Fitting a minibinder to the helices of microsomal glutathione S-transferase 3

A surface of leucines, alanines and tyrosines gives a binder plenty to bury but few charges by which to align itself. That was the problem posed by this helical site on microsomal glutathione S-transferase 3, where arginines and lysines flank a long, oily stretch. All structures and outcomes here came from computer modelling, and none was measured.

The target sequence: MSGSIVSLNLPAEYGYVLMVASSSFFLSFIHGLFTVSARKKSGLAYPVSYADKALADKDPNAYAFNCAQRAHANFTENHTSFLGALLISGLRTPLASASLGAAWVFSRLLYAKMYSAGGPKARTTGILGHYLTAYPLIVMAGYTGWAMTR

The starting binder, 91 residues with three helices: EFAGNLSEKELEELAQKAMEAFQDFMKKDGNDPKKVAKLFQEFYKEAQKIMDEGYDPDDEDEQEQADEKLNALQFKSMGEVFEVLAESDKR

Modelled complex:
Amino acid sequence: MSGSIVSLNLPAEYGYVLMVASSSFFLSFIHGLFTVSARKKSGLAYPVSYADKALADKDPNAYAFNCAQRAHANFTENHTSFLGALLISGLRTPLASASLGAAWVFSRLLYAKMYSAGGPKARTTGILGHYLTAYPLIVMAGYTGWAMTR
Amino acid sequence: EFAGNLSEKELEELAQKAMEAFQDFMKKDGNDPKKVAKLFQEFYKEAQKIMDEGYDPDDEDEQEQADEKLNALQFKSMGEVFEVLAESDKR
Repeated sequence: MSGSIVSLNLPAEYGYVLMVASSSFFLSFIHGLFTVSARKKSGLAYPVSYADKALADKDPNAYAFNCAQRAHANFTENHTSFLGALLISGLRTPLASASLGAAWVFSRLLYAKMYSAGGPKARTTGILGHYLTAYPLIVMAGYTGWAMTR
Repeated sequence: EFAGNLSEKELEELAQKAMEAFQDFMKKDGNDPKKVAKLFQEFYKEAQKIMDEGYDPDDEDEQEQADEKLNALQFKSMGEVFEVLAESDKR
């Protein structure tokens, strides 16, 4: 057809990329459920976003609420770059990208679950899980765009 | 406890999956994945050191310091990977 149009041939395996991207929206909802539950136990009213440090230091329910809120905020802060990197890298390497994306989703779910139960070490695992998956996705996405210009 | 040990095993499995993804990605272009794999492994070791320094998760300033260190490390490491990829492609 026109030489001014670039056609993308997406293999059926790109469907896995889309499924992973879609599952991350459910994970957003799950984070919301965790924060609602933790807020109820803490007794903190809306619109309080975090218990202050003095309260969190002496009230385990306030501390757990802060952890749930921190996990949710951290997920939201990184979700956009994850989605962009996943969808772009998937254009060239759909199975590898979907695998890394699934690992990202799993690490975020693990982070949210273990943070509410396990404290700093659980948080460490989730944060490292993010960097271990997002790093390669971003590199792969950048290379995918560059390769298209060759 | 049991949960802590499970988390470490899962993190190691994740690192292995990330390495496999890099290898598959590198093989598509005929590149040698060893250099990229080493750079990524070095990133993981340094990131783990940053997290092991014991930043207080309730201290917002210490959290921001840890995040800044992790982001800086990631940026540097990815730049080195892109340099390796660019050198391989110029041939």

Each candidate added mutations to the best design so far and was compared with it.

The first candidate changed binder Phe25 to Met and Leu70 to Gln. The phenylalanine had rested against target Thr93, Met140 and Tyr143, and the leucine against target Tyr131. Predicted affinity was far lower, and the model could not place the binder reliably. Glutamine may be too polar beside that tyrosine ring, but either mutation could have been responsible.

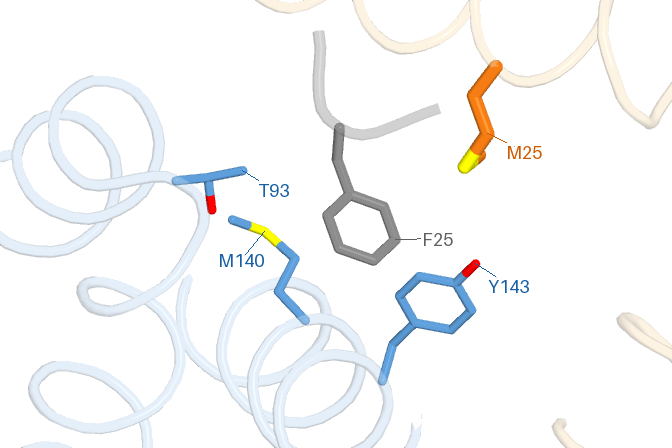
Phe25 to Met, overlaid on the earlier pose near target Thr93, Met140 and Tyr143, with the old side chain gray, the new one orange and target residues blue. These views use one predicted model apiece and draw its polar contacts as dashes; the text goes by what most predictions agree on, which may be fewer bonds.

Next came Ala18 to Leu with Leu70 to Tyr. The alanine had only grazed target Leu100, Leu132 and Pro136, while Leu70 lay against target Tyr131. This pair ranked far worse, again without a dependable pose. Both side chains grew, so crowding is plausible. Suspicion fell on replacing Leu70, common to both candidates, though it was never changed alone.

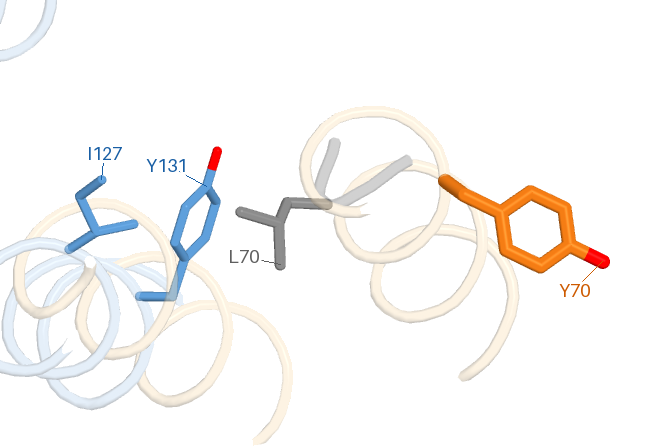
Leu70 to Tyr, overlaid on the earlier pose beside target Ile127 and Tyr131.

Ala86 to Ile enlarged a residue in the binder's third helix that had no consistent contact with the target. It was predicted to be neutral and was not kept. The isoleucine reached target Trp146, but binder Asp29 stopped leaning on target Tyr143, perhaps cancelling the gain.

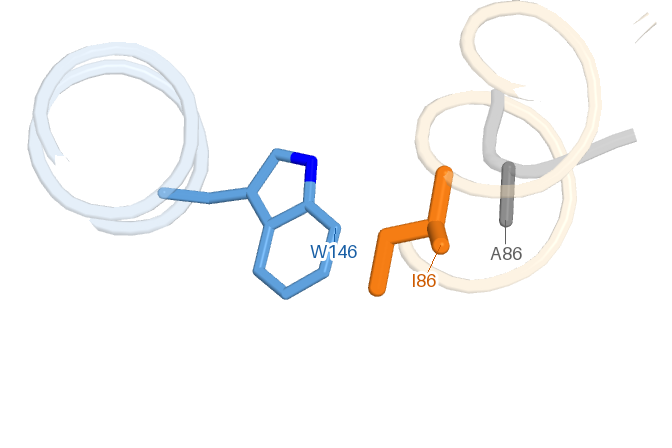
Ala86 to Ile beside target Trp146.

Another candidate combined Ala15 to Arg with Met51 to Tyr. Ala15 had touched target Leu132, and Met51 had spanned target Thr124, Ile127 and Leu128. The ranking hardly moved, so the starting design stayed. Arginine still met Leu132, probably through its hydrocarbon stem, while tyrosine held Thr124 and Ile127 but lost Leu128.

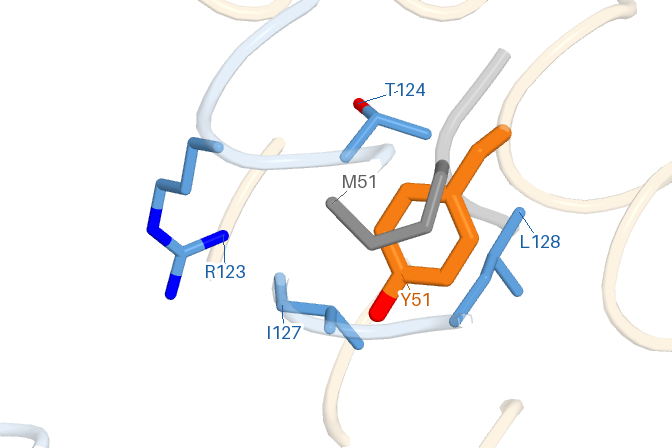
Met51 to Tyr among target Arg123, Thr124, Ile127 and Leu128.

Phe43 to Met altered the second helix, where the binder's ring sat against target Tyr131 and Tyr135. The result was far inferior by the score, with no trustworthy placement. This mutation came alone, so it pointed directly at position 43. Methionine is also hydrophobic, but it probably could not supply the flat, rigid face that suits two neighboring tyrosines.

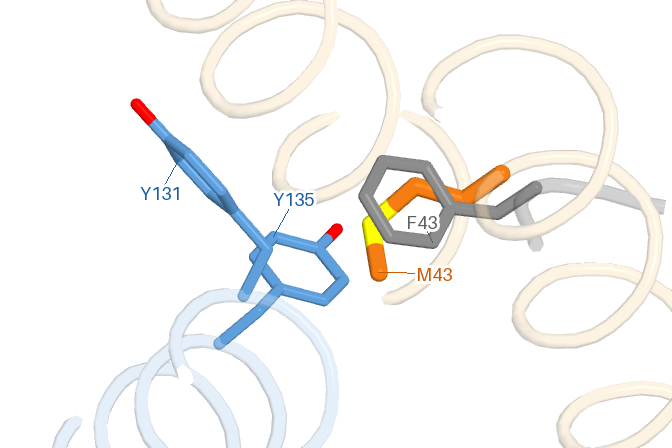
Phe43 to Met with target Tyr131 and Tyr135.

Leu14 to Ile was then paired with Met78 to Lys. Leu14 had contacted target Leu132 and Thr133, and Met78 had covered target Tyr135, Ile138 and Val139. Predicted affinity fell sharply, and the binding pose became uncertain. Burying a lysine charge on that oily patch would be costly, although the different branching of isoleucine may also have mattered.

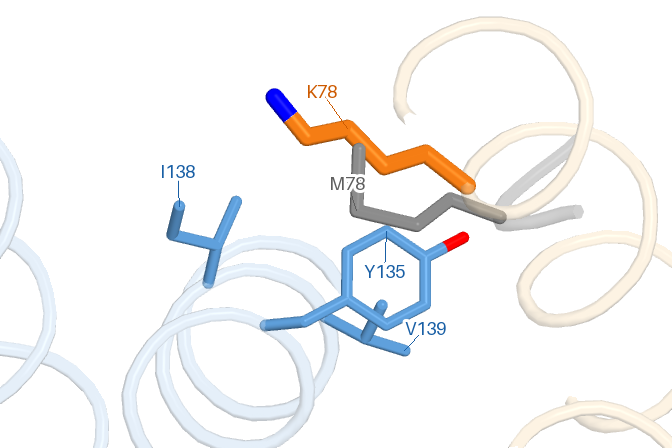
Met78 to Lys near target Tyr135, Ile138 and Val139.

Phe25 to Ala removed the first-helix ring that lay against target Thr93, Met140 and Tyr143. The candidate ranked better and became the best design so far. Alanine only brushed target Arg92, Thr93 and Tyr143, and the binder shifted. Its Leu11, Leu14 and Ala18 picked up target Gly129, Ser99 and Leu100, respectively, while some other contacts lapsed. The ring may have been propping the helix in a less favorable position, despite its own contacts.

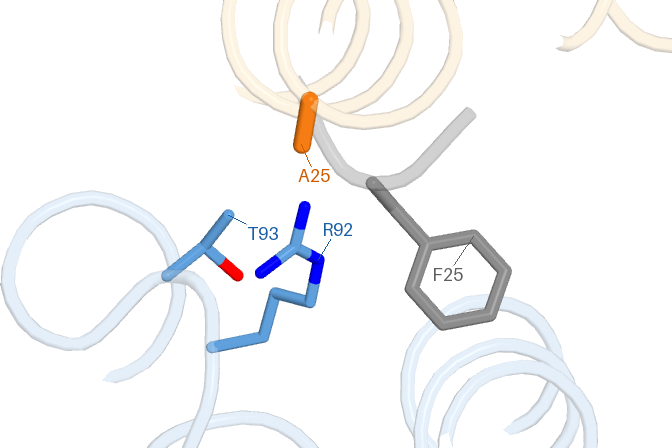
Phe25 to Ala near target Arg92 and Thr93, with the old binder overlaid on the new pose.

On this new background, Glu64 to Met replaced a binder residue that formed a salt bridge with target Arg70. Predicted affinity was about the same, and the glutamate stayed. Methionine made only glancing contact with the arginine. The bridge was apparently worth little, as often happens when water competes for both charges.

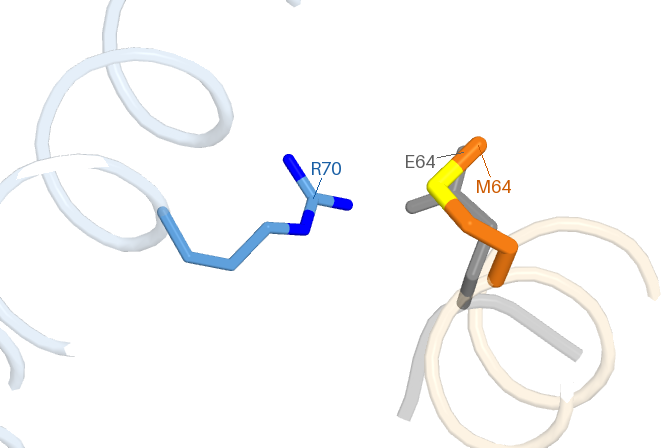
Glu64 to Met beside target Arg70, with the old binder overlaid on the new pose.

Val81 to Ser changed a third-helix residue that by now just skimmed target Tyr135 and Val139. It was predicted to be beneficial and was carried forward. Serine sat against both residues and hydrogen bonded to Tyr135. The pose moved again, bringing binder Leu11, Leu14 and Ala21 onto target Leu128, Leu132 and Ala96 in place of the first-helix contacts gained earlier. A small polar side chain probably suited this spot because tyrosine offers a hydroxyl as well as a ring.

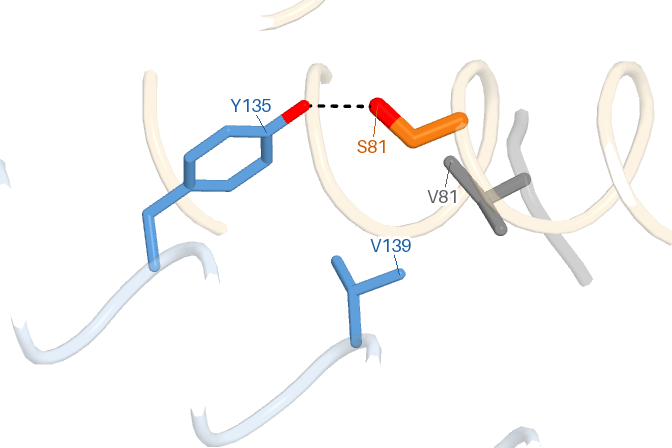
Val81 to Ser with target Tyr135 and Val139.

The following candidate carried Ala21 to Gly and Asp29 to Lys. Ala21 had nestled against target Ala96 and Leu100, while Asp29 had formed a salt bridge with target Arg92 and touched Tyr143. It ranked far worse. Glycine kept only a faint contact with Ala96, and lysine lay against Arg92, positive beside positive. Charge repulsion, lost packing and a helix loosened by glycine could each have contributed.

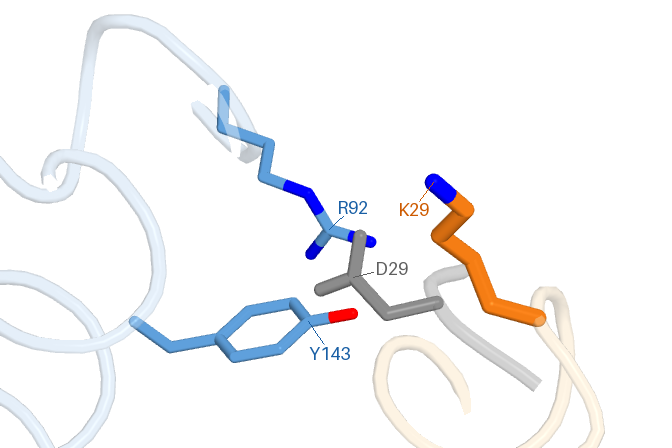
Asp29 to Lys near target Arg92 and Tyr143.

Ala86 to Ile then returned in a different setting, since the alanine itself now touched target Trp146. This time predicted affinity was lower. Isoleucine met the same tryptophan, so the extra bulk found no new partner. Binder Glu64 lost its bridge to target Arg70, but that had seemed dispensable, and the contacts did not clearly explain the drop.

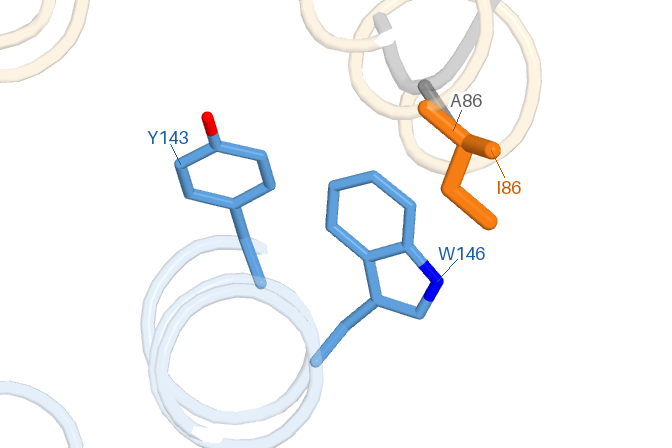
Ala86 to Ile beside target Tyr143 and Trp146.

Asn71 to Asp put a charge on a binder residue that hydrogen bonded to target Tyr131. The two versions ranked about equally, and asparagine was retained. Aspartate preserved the bond, consistent with either side chain accepting a hydrogen from the tyrosine hydroxyl.

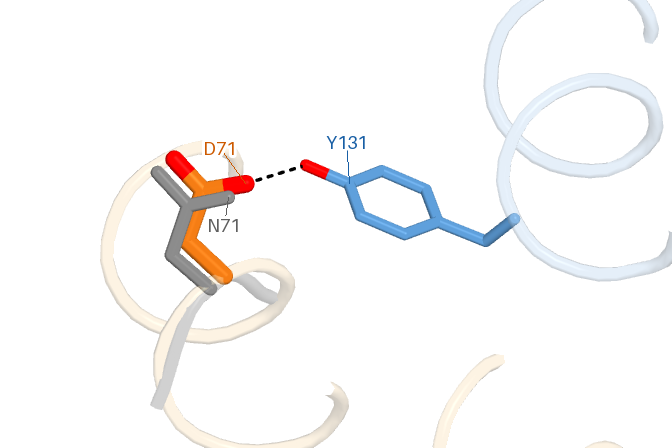
Asn71 to Asp with target Tyr131.

Gln74 to Met made another binder neighbor of target Tyr131 more hydrophobic. The predicted effect was neutral, and the mutation was set aside. Methionine touched target Ala134 and Tyr135 as well as Tyr131, so broader contact alone was evidently not enough.

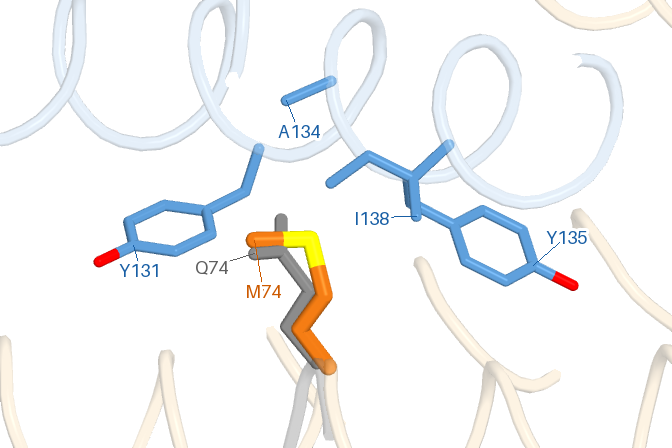
Gln74 to Met among target Tyr131, Ala134, Tyr135 and Ile138.

Gln63 to Met arrived together with Asp89 to Glu. Gln63 had touched target Pro120 and hydrogen bonded to Arg123. Asp89 had contacted target Tyr143 and Trp146, with a hydrogen bond to the tyrosine and a salt bridge to Arg150. The pair was superior by the score and became the best design so far. Methionine moved onto target Tyr111 and Ile127, a plausible home for a nonpolar chain, while glutamate kept only the Tyr143 interactions. Binder Glu60 gained a salt bridge to target Arg123, and binder Ser7 a backbone hydrogen bond with target Thr125. Neither mutation could be credited separately.

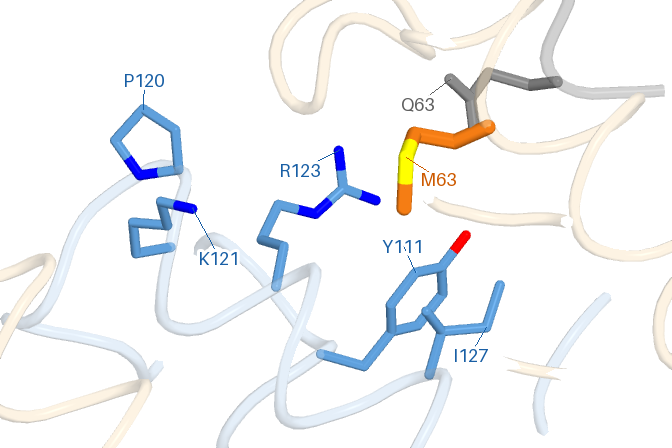
Gln63 to Met among target Tyr111, Pro120, Lys121, Arg123 and Ile127.

Ala25 to Pro and Asp29 to Gln revisited the first helix. Ala25 now rested on target Thr93 and Met140, and Asp29 still paired with target Arg92 and touched Tyr143. The combination was predicted to be strongly deleterious. Proline kept only Thr93, and glutamine only Tyr143. Proline may have distorted the helix, or the missing salt bridge may have mattered, as it could have with lysine at 29.

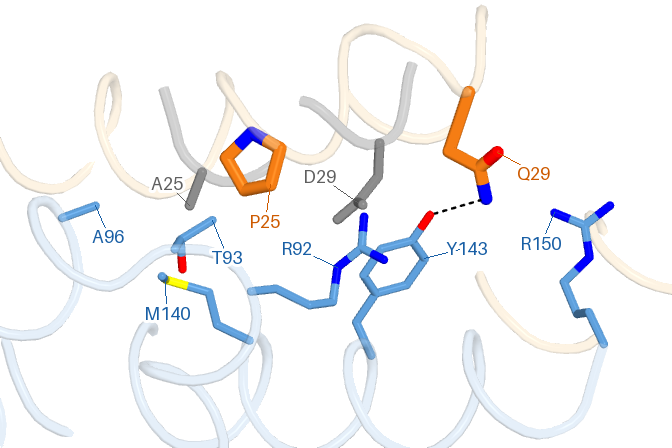
Ala25 to Pro and Asp29 to Gln near target Arg92, Thr93, Ala96, Met140, Tyr143 and Arg150.

Tyr44 to Trp enlarged a binder ring that lay against target Leu132. The candidate ranked worse. Tryptophan added target Leu128, but binder Ser7, Leu14 and Ala21 lost their links to target Thr125, Gly129 and Ala96. The larger ring may have nudged the first helix out of its seat.

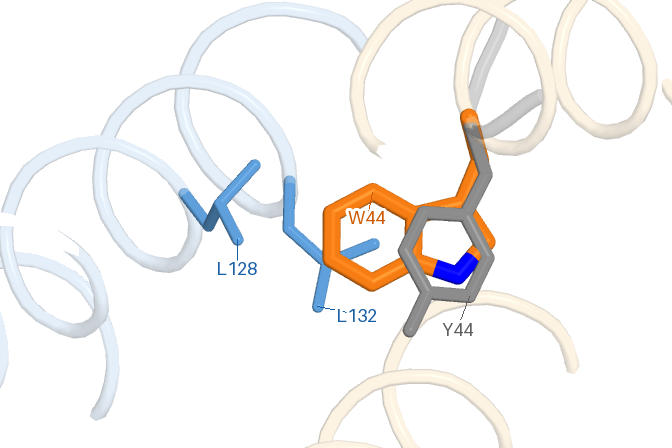
Tyr44 to Trp with target Leu128 and Leu132.

Phe22 to His was combined with Met26 to Phe. Phe22 had covered target Tyr135, Pro136, Val139 and Met140, and Met26 had touched target Tyr143. Predicted affinity was much lower. Histidine lost Met140, while the new phenylalanine held Tyr143 and added Val139. A polar ring probably suited this hydrophobic patch poorly, though added bulk at 26 could share the blame.

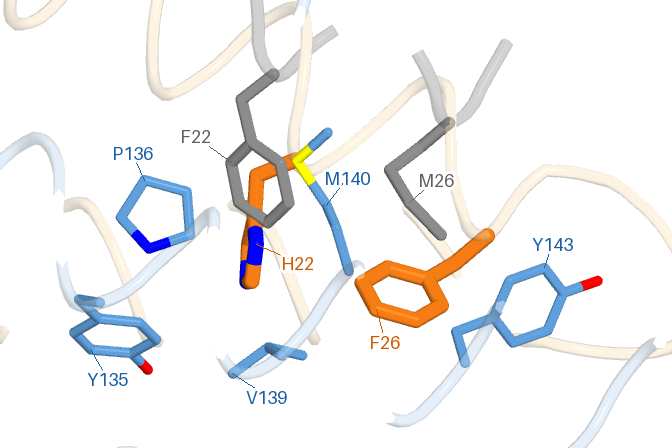
Phe22 to His and Met26 to Phe against target Tyr135, Pro136, Val139, Met140 and Tyr143.

The best design overall carried Phe25 to Ala, Gln63 to Met, Val81 to Ser and Asp89 to Glu. It ranked far better than the start, and its interface was predicted with confidence.

The final sequence: EFAGNLSEKELEELAQKAMEAFQDAMKKDGNDPKKVAKLFQEFYKEAQKIMDEGYDPDDEDEMEQADEKLNALQFKSMGESFEVLAESEKR

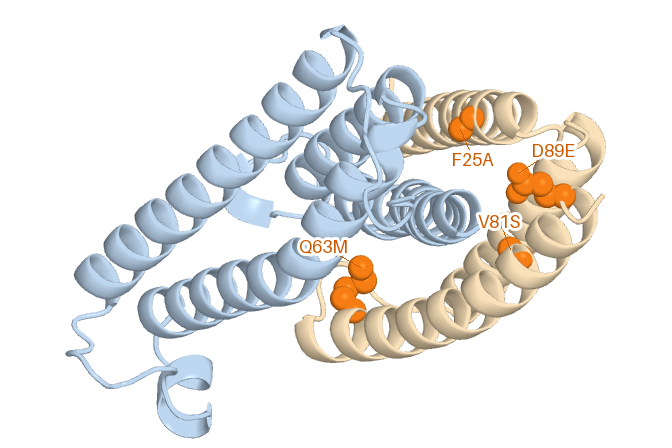
The final complex, with the target pale blue, the binder pale orange and the side chains that differ from the start as orange spheres.

The predictions favor a binder that covers the target's stretch from Ile127 to Trp146 with well-fitted, mostly hydrophobic side chains. The clearest requirement was binder Phe43 against target Tyr131 and Tyr135. Binder Phe22, Leu70 and Met78 lay along the same stretch and look worth keeping, as does Asp29 opposite target Arg92, although each was changed only alongside another mutation.

Elsewhere, the predictions favor alanine at binder position 25, a small hydrogen-bonding serine at 81 beside target Tyr135, and Met63 and Glu89 taken together. Binder positions 64, 71 and 74 tolerated the alternatives tried. The changes to avoid are extra bulk at 44 or, in the later pose, at 86. With less certainty, the predictions also argue against glycine or proline within the first helix, polar groups on the oily patches and positive charge facing target Arg92.